Q: What chemical problem does this site on Hylemonella bacterioferritin pose for an antibody?

A: It mixes opposite demands in a small area. Arginines and glutamates crowd a helical surface, next to a few hydrophobic side chains and a short polar loop. Covering charged groups costs them their water, so a binder has to offer them partners while also fitting the nonpolar parts.

Q: The target sequence is: MRARFASNFAGDVPAVHRPEVIDVKEQVLRLLKDSLIKELVCVIRYNHLSADTGMRPQMTAEFLLHTHEELAHAYKLARYIAALGGDLDYSPDLVMRMSRATHEYHHDLPSMIASHLKSQRALLVKYAEIVHWMDAQDVFPRRLLEEIVEEERAHAEELQSWLAH

The starting antibody Fv is: VH: QVQLQQSGAELARPGASVKLSCKASGYTSPSLFISWVKQRTGQGLEWIGENNVRSGNTYHNEKFRGKATLTADKSSSTAYVQLSSLTSEDSAVYFCARVGKDFNGLYWGQGTLVTVSA VL: DVLMTQTPLSLPVSLGDQASISCRSSQSLLHPEFGNQLEWYLQKPGQSPKLLIYKASNRDSGVPDRFSGSGSGTDFTLKISRVEAEDLGVYYCFQSYKLPLTFGGGTKLEIK

Predicted starting complex, target first:
Amino acid sequence: MRARFASNFAGDVPAVHRPEVIDVKEQVLRLLKDSLIKELVCVIRYNHLSADTGMRPQMTAEFLLHTHEELAHAYKLARYIAALGGDLDYSPDLVMRMSRATHEYHHDLPSMIASHLKSQRALLVKYAEIVHWMDAQDVFPRRLLEEIVEEERAHAEELQSWLAH
Amino acid sequence: QVQLQQSGAELARPGASVKLSCKASGYTSPSLFISWVKQRTGQGLEWIGENNVRSGNTYHNEKFRGKATLTADKSSSTAYVQLSSLTSEDSAVYFCARVGKDFNGLYWGQGTLVTVSA
Amino acid sequence: DVLMTQTPLSLPVSLGDQASISCRSSQSLLHPEFGNQLEWYLQKPGQSPKLLIYKASNRDSGVPDRFSGSGSGTDFTLKISRVEAEDLGVYYCFQSYKLPLTFGGGTKLEIK
């Protein structure tokens, strides 16, 4: 019953369990590391957005708040990776290039917000994938990631709201 | 502070079903986790399962598989437990409880008494 | 399932006494990064349980400082330094580490 992800076999015990058992922890670690990189990109992007609001102090404050919240997510992911025995082996150059590539193609505030919203939605899909692969019996990590997902969903809704105005 | 309001007492016949509700009101964070707990008269506490009301995800105690079905309504911040094929052993108080900030414990509703009698 | 064993089942006291309640889990509740996933609740007659202690040793807001929690891993203790009438009821330990979440059997604190 432990790692039931998409199917039931003649009851509750899957007959072919080996690939899921062998790869589950390694797959979760890989997905968490990918998400940590994306959270760090979000930190940089929100910080850039906060500087480019065109003297809109409410928008600036909101983007700075979200910068801090994305950094808190990165911290939580790093601690969870460590708790699983994983190494923090990301490329800072990759993080910077990913954040700059979005900025280079969008020179006005609405386009930069739209690009960031697309990235935030992609991150939500990634988190759903992690939750799918997680050991359902581990309560604290499950609750932690689901909480991060709802915070990211709120961020995406706020970005969408700014685009509508 | 988030407050939980549970539905009123239920009197049911054996074999029937009842659906209990738990509505969260007040300040609501982006996440809302609701646990369900059973307590028979003079007995201890049994965890039934948990809703993530925002995502719709549910987590179950295997002991209650087939007996208790957890659902939620995201728009009203309401969690539900449906108890099916009732027997006298289902007579109990059913609590809902919100998982606190940083997952630092449970904050309980007032409970709903379910009485199953022939 | 994680088995939670409380002792004693009944604890008669006089007002002003110190009280001590033990909780043992069948496996460690200590998360390496997030601490002990153990809580203590008090249920007074006719009421819902109320949170006293979370993560083994942290008092919830509004809980008097005569309540203290200690222990780690599999062995936990709740102490009441000076029992008052409002402290009477059933105390439960609870683990939130592994599904299904489980309670101890309860300890009834009552007057001699």
């Amino acid at each position: 019953m432990r790692a039931r992800f998409a199917s039931n076999f003649a009851g509750d015990v899957p007959a072919v369990h080996r690939p899921e058992v062998i790869d589950v922890k390694e797959q979760v670690l890989r997905l968490l590391k990918d998400s940590l990189i994306k959270e760090l990109v979000c930190v940089i992007r929100y910080n850039h957005l906060s500087a480019d609001t065109g003297m809109r102090p409410q928008m600036t404050a909101e983007f700075l708040l979200h910068t801090h919240e994305e950094l808190a997510h990165a911290y939580k992911l790093a601690r969870y990776i460590a708790a699983l025995g994983g190494d923090l082996d990301y490329s800072p150059d990759l993080v910077m290039r990913m954040s700059r590539a979005t900025h280079e193609y969008h020179h006005d505030l609405p386009s930069m917000i739209a690009s960031h919203l697309k990235s935030q939605r992609a991150l939500l899909v990634k988190y759903a994938e992690i939750v799918h692969w997680m050991d359902a019996q581990d309560v604290f990590p499950r609750r932690l990631l689901e909480e991060i997902v709802e915070e990211e969903r709120a961020h995406a809704e706020e970005l969408q709201s700014w685009l509508a105005h | 502070q988030v407050q939980l309001q549970q539905s009123g007492a239920e009197l049911a016949r054996p074999g029937a079903s009842v659906k209990l509700s738990c509505k969260a009101s007040g300040y609501t964070s982006p996440s809302l986790f609701i646990s369900w707990v059973k307590q028979r008269t003079g007995q201890g506490l049994e965890w039934i399962g948990e809703n993530n009301v925002r995502s719709g995800n549910t987590y179950h105690n295997e002991k209650f598989r087939g007996k208790a079905t957890l659902t939620a309504d995201k728009s009203s911040s309401t969690a539900y437990v449906q108890l099916s094929s009732l027997t006298s052993e289902d007579s109990a108080v059913y609590f809902c409880a919100r998982v606190g900030k940083d997952f630092n414990g449970l904050y309980w509703g007032q409970g709903t008494l379910v009485t199953v009698s022939a | 399932d994680v088995l939670m064993t409380q002792t004693p089942l009944s604890l008669p006291v006089s007002l002003g006494d110190q009280a001590s309640i033990s909780c043992r889990s069948s496996q460690s509740l200590l998360h390496p990064e997030f601490g002990n996933q153990l809580e203590w609740y008090l249920q007074k007659p006719g009421q819902s349980p109320k949170l006293l202690i979370y993560k083994a040793s942290n008092r919830d807001s509004g809980v008097p400082d005569r309540f203290s929690g200690s222990g780690s891993g599999t062995d936990f203790t709740l102490k009441i330094s000076r029992v008052e009438a409002e402290d009477l009821g059933v105390y439960y330990c609870f683990q939130s580490y592994k599904l299904p979440l489980t309670f101890g059997g309860g300890t009834k604190l009552e007057i001699k």

How should I read what follows?

A: All structures and binding effects here are computed predictions, not experimental findings. HC and LC mark the antibody's heavy and light chains, each numbered sequentially. Every mutant is built on and compared with the parent, the best design up to that point.

Q: Compare the HC E50->F mutant with the parent. Which is predicted to bind more tightly?

A: The parent, by a wide margin. HC E50, in CDR-H2, forms a salt bridge with target R143, whereas the mutant cannot be placed reliably on the target. Phenylalanine removes the negative charge and adds bulk, and either change could be responsible.

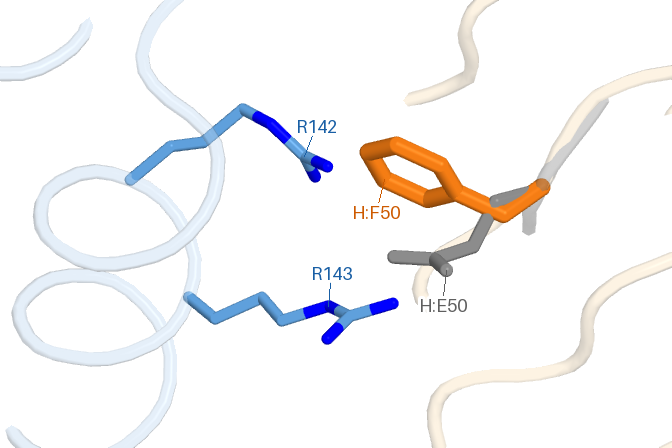
HC E50->F overlaid on the parent's pose near target R142 and R143, with the old side chain gray, the new one orange and target residues blue. Each close-up shows one of several predicted models, with close polar atoms joined by dashes; the text counts only contacts that most of the models share.

Q: Is HC F33->W + HC R54->H likely to hurt the interaction?

A: Yes, it likely hurts badly. In the parent, HC F33 in CDR-H1 lies against target R143 and E146, and HC R54 in CDR-H2 against target E150. The mutant has no dependable pose. A larger ring may not fit, and histidine gives up a positive charge beside an acidic surface, but these effects cannot be separated.

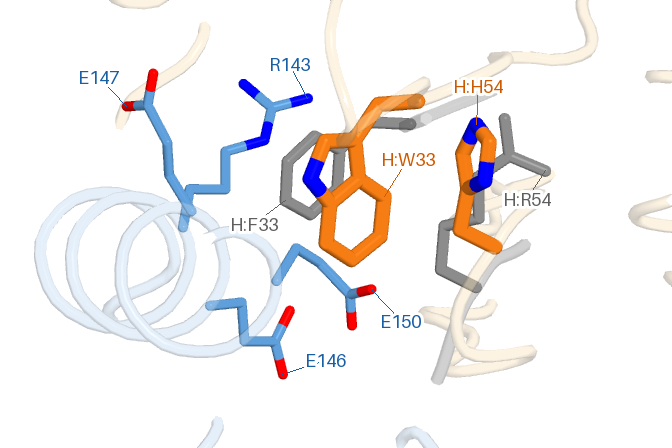
HC F33->W + HC R54->H with target R143, E146, E147 and E150.

Q: Is predicted binding lost with HC S35->Y?

A: Yes, it declines sharply. HC S35, in CDR-H1, only grazes target R143, and no trustworthy complex emerges with tyrosine. A residue with little contact is not necessarily next to empty space, and there may be no room here for a ring.

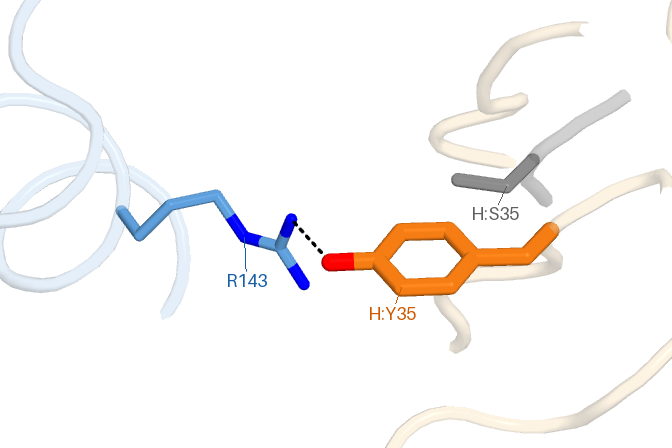
HC S35->Y beside target R143.

Q: Is HC E50->S + HC F103->W harmful or helpful?

A: Very harmful, according to the prediction, which leaves the pose unresolved. Serine cannot keep the salt bridge from HC E50 to target R143. Tryptophan enlarges HC F103, the CDR-H3 ring nestled among target F140, R143, L144 and E147. This mutant does not show how much each mutation matters.

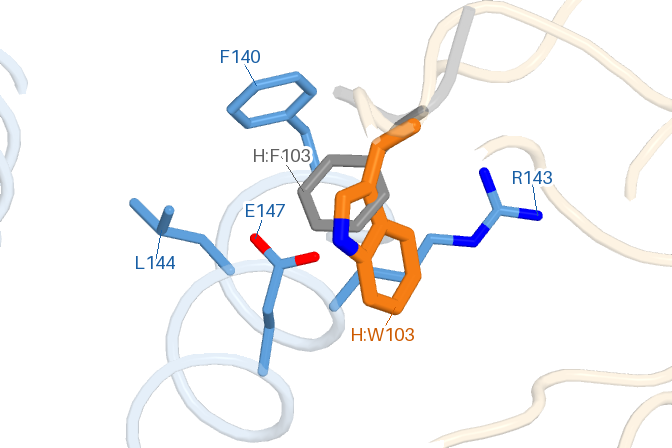
HC F103->W overlaid on the parent's pose, with target F140, R143, L144 and E147.

Q: How would you classify the effect of HC F33->H on predicted binding?

A: Greatly decreased, with no reliable placement. Phenylalanine covers target R143 and E146, whose side chains have nonpolar stems beneath their charged tips. Histidine is smaller and more polar, so it probably makes a poorer cover.

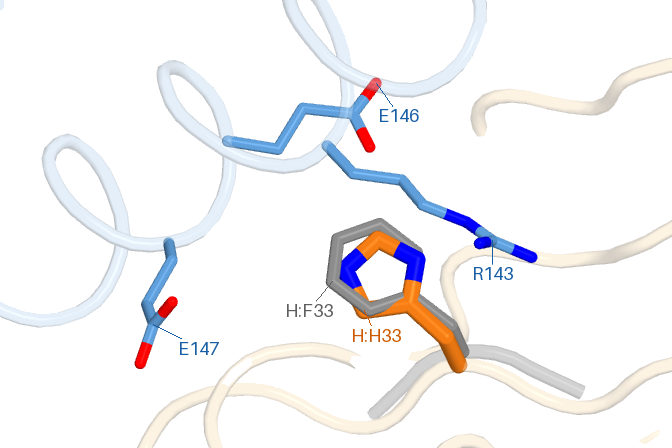
HC F33->H with target R143, E146 and E147.

Q: Does the HC Y59->N mutant lose affinity?

A: Yes, it is predicted to. HC Y59, in CDR-H2, rests against target R142 and E146 and hydrogen-bonds to the latter. Asparagine only brushes target R142, apparently too short to do the same work. More distant contacts go too, including the salt bridge from LC K98 to target D138.

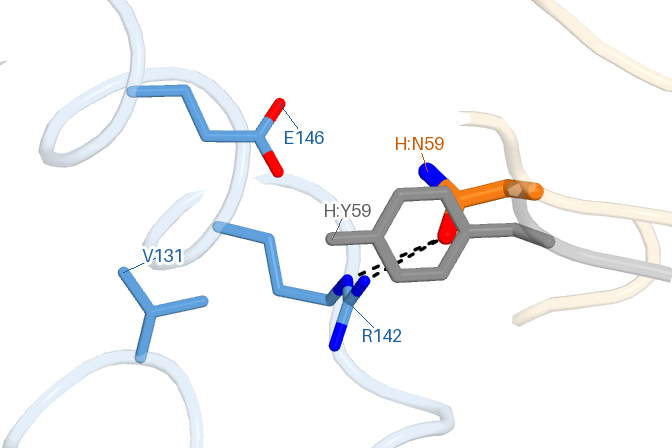
HC Y59->N with target V131, R142 and E146.

Q: Which should bind more tightly, the LC Q37->Y mutant or the parent?

A: The mutant, in the prediction. Glutamine at this CDR-L1 position hardly reaches target F140, while tyrosine settles against it, plausibly a better match for an aromatic ring. The pose also shifts. HC P30 gains contact with target A154, HC F33 trades target R143 for E147, and HC Y59 picks up target R143. HC V99 loosens from target R143 and HC F103 from target F140, so the benefit may not be purely local. This mutant becomes the parent.

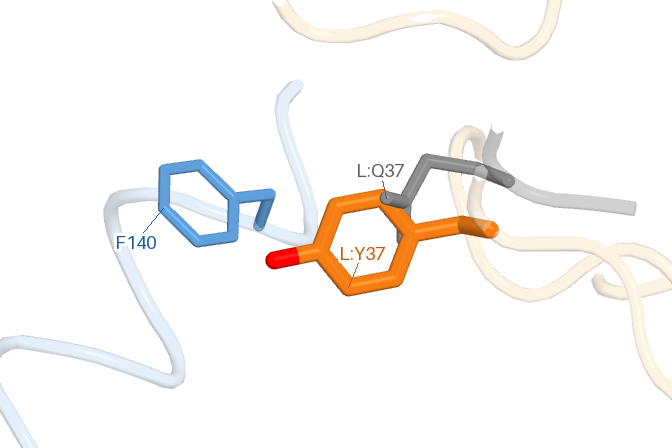
LC Q37->Y beside target F140.

Q: Would HC V99->I + LC Y97->I be expected to hurt?

A: Yes, it likely does. HC position 99, in CDR-H3, skims target R143 with either side chain. LC position 97, in CDR-L3, stays in faint contact with target V139 and F140, now adding D138. Elsewhere, HC S31 loses its contact with target E147, and HC Y59 with target R143. The local contacts explain little, and neither mutation can be singled out.

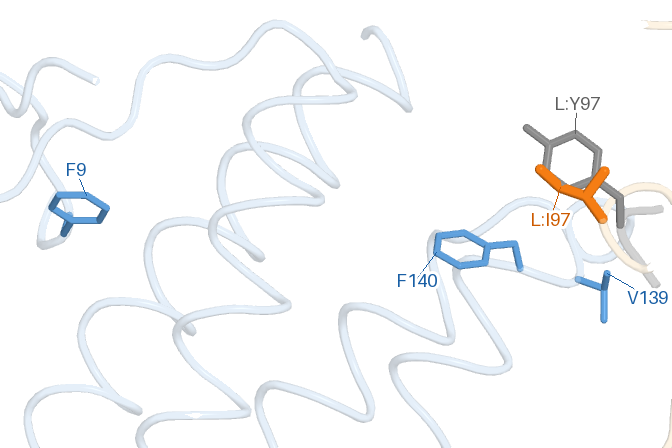
LC Y97->I with target F9, V139 and F140.

Q: Does HC P30->T cost any binding?

A: Yes, predicted binding declines. The CDR-H1 proline contacts target E151 and A154, and threonine keeps only E151. Neighboring HC S31 comes away from target E147 and E150, and HC F33 from target E147, although contacts return around target R143 and F140. Proline restrains the backbone, which may help seat the loop in this particular pose.

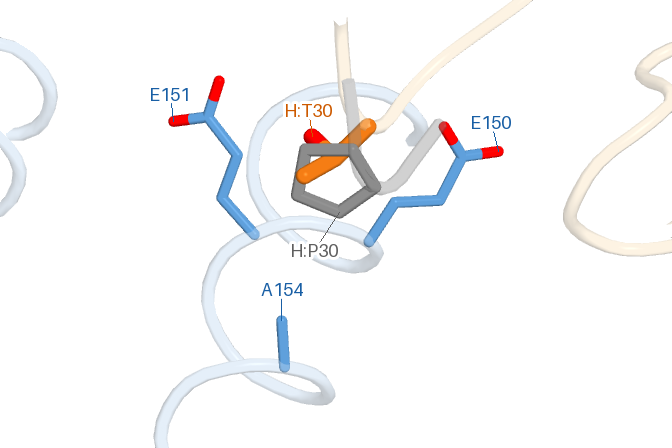
HC P30->T with target E150, E151 and A154.

Q: Is HC N57->K helpful or harmful?

A: Harmful, the model suggests. This CDR-H2 asparagine hydrogen-bonds to target E146, and lysine makes a salt bridge there instead. HC E50 also gains one with target R142, but HC Y59 loses contact with target R143, and HC D102 loses a backbone hydrogen bond to target E147. Extra salt bridges need not pay off, perhaps because a long, charged side chain is costly to immobilize and strip of water.

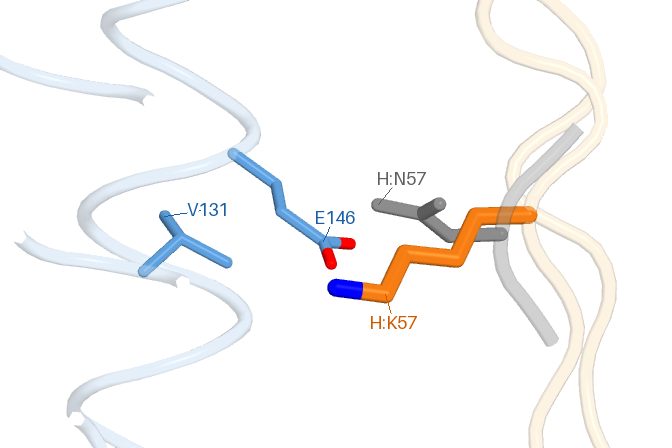
HC N57->K with target V131 and E146.

Q: With LC Y97->L, is predicted binding increased, decreased or unchanged?

A: Essentially unchanged. Tyrosine only grazes target V139 and F140, while leucine sits more firmly against F140. LC F34 also reaches target K76, and LC S96 gains a backbone hydrogen bond to target R143. These additions bring no clear advantage, so the parent stays.

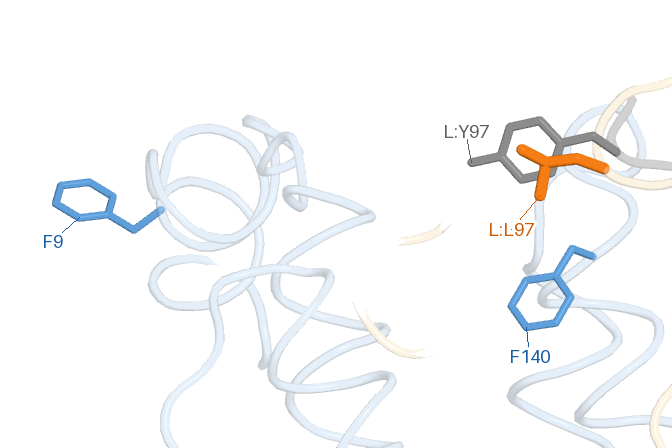
LC Y97->L with target F9 and F140.

Q: Does the LC H31->L + LC P32->E mutant lose affinity?

A: No, it is predicted to gain affinity. In CDR-L1, histidine contacts target F140, while leucine spans target Y80, A83 and F140. Proline has no lasting contact, and glutamate now lies against target A83. The pose moves again: HC S31 hydrogen-bonds to target E147 and HC F33 and V99 return to target R143, while HC P30 leaves target A154. Leucine plausibly suits the nonpolar patch, and removing proline may free the loop, but the credit belongs to the pair. Both are carried into the new parent.

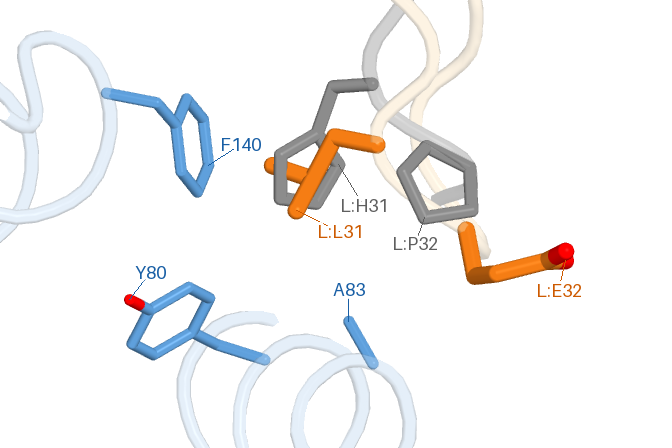
LC H31->L + LC P32->E with target Y80, A83 and F140.

Q: Between HC S31->E + LC L99->P and the parent, which has the tighter predicted binding?

A: The parent, by far. HC S31 hydrogen-bonds to target E147, whereas glutamate brings a negative charge close to target E147 and E151. In CDR-L3, LC L99 contacts target Q137 and V139 and forms a backbone-to-backbone hydrogen bond with Q137. Proline, which has no backbone NH to donate, keeps none of this. Both charge repulsion and the lost loop contact are plausible causes.

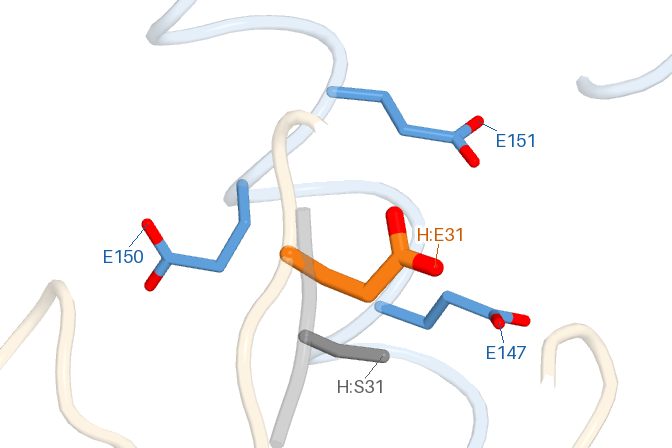
HC S31->E with target E147, E150 and E151.

Q: Is HC V99->T likely to weaken the interaction?

A: No, it probably stays about the same. Valine rests against target R143, and threonine touches it more lightly. LC K98 loses a salt bridge to target D135, and LC L101 its contact with target V139, without evident cost. Threonine's similar shape may be enough here. The parent is kept.

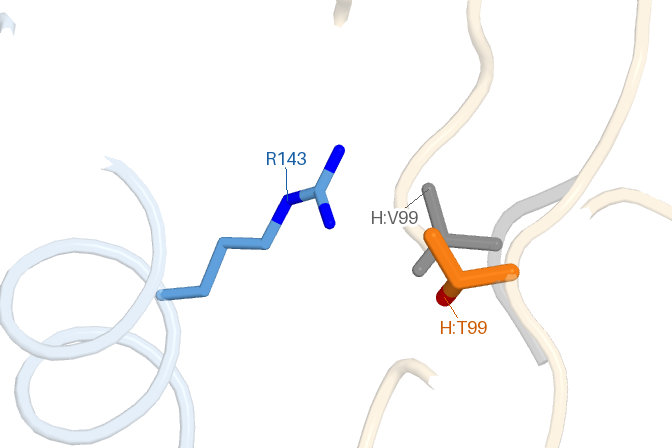
HC V99->T beside target R143.

Q: Is binding lost with HC P30->T + LC Y37->R?

A: No, it is predicted to be roughly preserved. HC P30 contacts target E150 and E151, and threonine leaves E150 but hydrogen-bonds to E151. Arginine, like tyrosine, lies against target F140, while LC L31 slips off target Y80 and A83. The same threonine was unfavorable earlier, but both the parent and the accompanying mutation differ now, so the reason is unclear. Neither mutation is adopted.

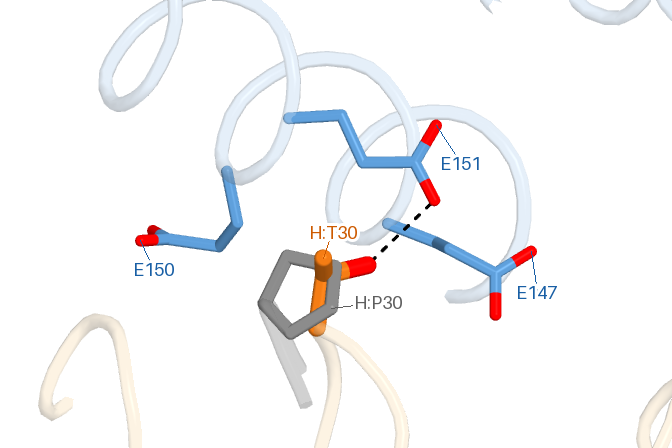
HC P30->T with target E147, E150 and E151.

Q: Is HC E50->S on its own harmful or helpful?

A: Severely harmful, by prediction. The salt bridge to target R143 is no longer possible, and no convincing pose remains. Since small serine fares as poorly as bulky phenylalanine, the missing charge is the likeliest common cause. It could also account for the earlier HC E50->S + HC F103->W result, leaving that tryptophan's own effect unknown.

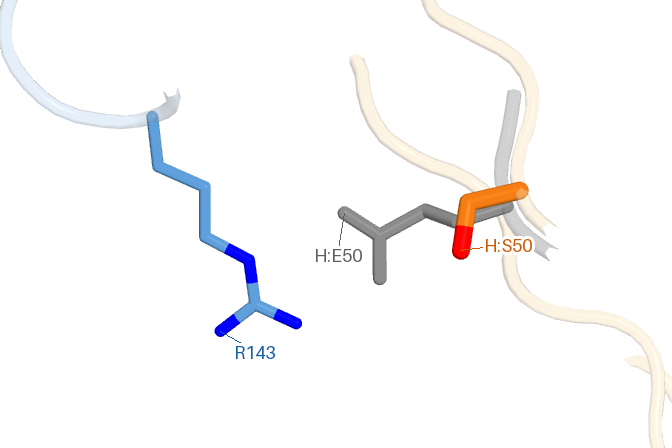
HC E50->S overlaid on the parent's pose beside target R143.

Q: Which design is best overall?

A: The one carrying LC H31->L + LC P32->E + LC Q37->Y, all in CDR-L1. It is predicted to bind far better than the start, with a confidently modelled interface.

Its sequence is: VH: QVQLQQSGAELARPGASVKLSCKASGYTSPSLFISWVKQRTGQGLEWIGENNVRSGNTYHNEKFRGKATLTADKSSSTAYVQLSSLTSEDSAVYFCARVGKDFNGLYWGQGTLVTVSA VL: DVLMTQTPLSLPVSLGDQASISCRSSQSLLLEEFGNYLEWYLQKPGQSPKLLIYKASNRDSGVPDRFSGSGSGTDFTLKISRVEAEDLGVYYCFQSYKLPLTFGGGTKLEIK

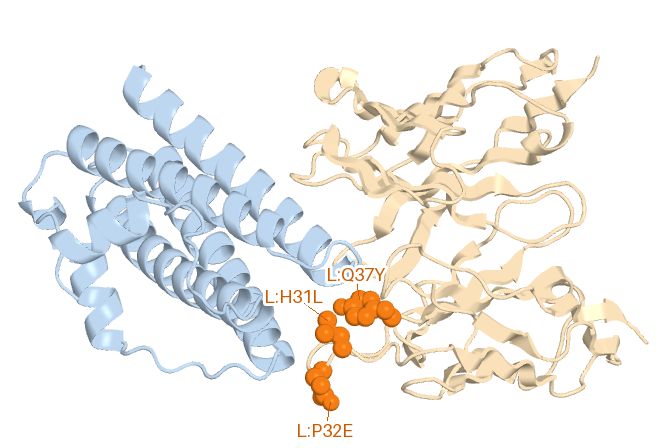
The final complex, with the target pale blue, the binder pale orange and side chains that differ from the start as orange spheres.

Q: What does this target want from a binder?

A: On the charged helix, the predictions favor keeping the starting HC residues. Target R143 wants an acidic partner at HC 50, with phenylalanine at HC 33 and a small residue at HC 35. Target E146 is well served by neutral hydrogen bonds from HC N52, N57 and Y59. HC F103 reaches from this helix's charged residues to the hydrophobic ones beside them.

The predicted gains come around target Y80, A83 and F140, with leucine and glutamate together at LC 31 and 32, and a long or aromatic side chain, preferably the retained tyrosine, at LC 37. LC Y97, K98 and L99 hold the loop from target D135 to V139 through backbone hydrogen bonds and salt bridges. Leucine at LC 97 and threonine at HC 99 appear tolerated.

The predictions argue against removing the charge at HC 50, bulk at HC 35, histidine at HC 33, lysine at HC 57 and shortening HC Y59. They also disfavor an acid at HC 31, facing the target's glutamates, combined with proline at LC 99, where the backbone meets the target's loop.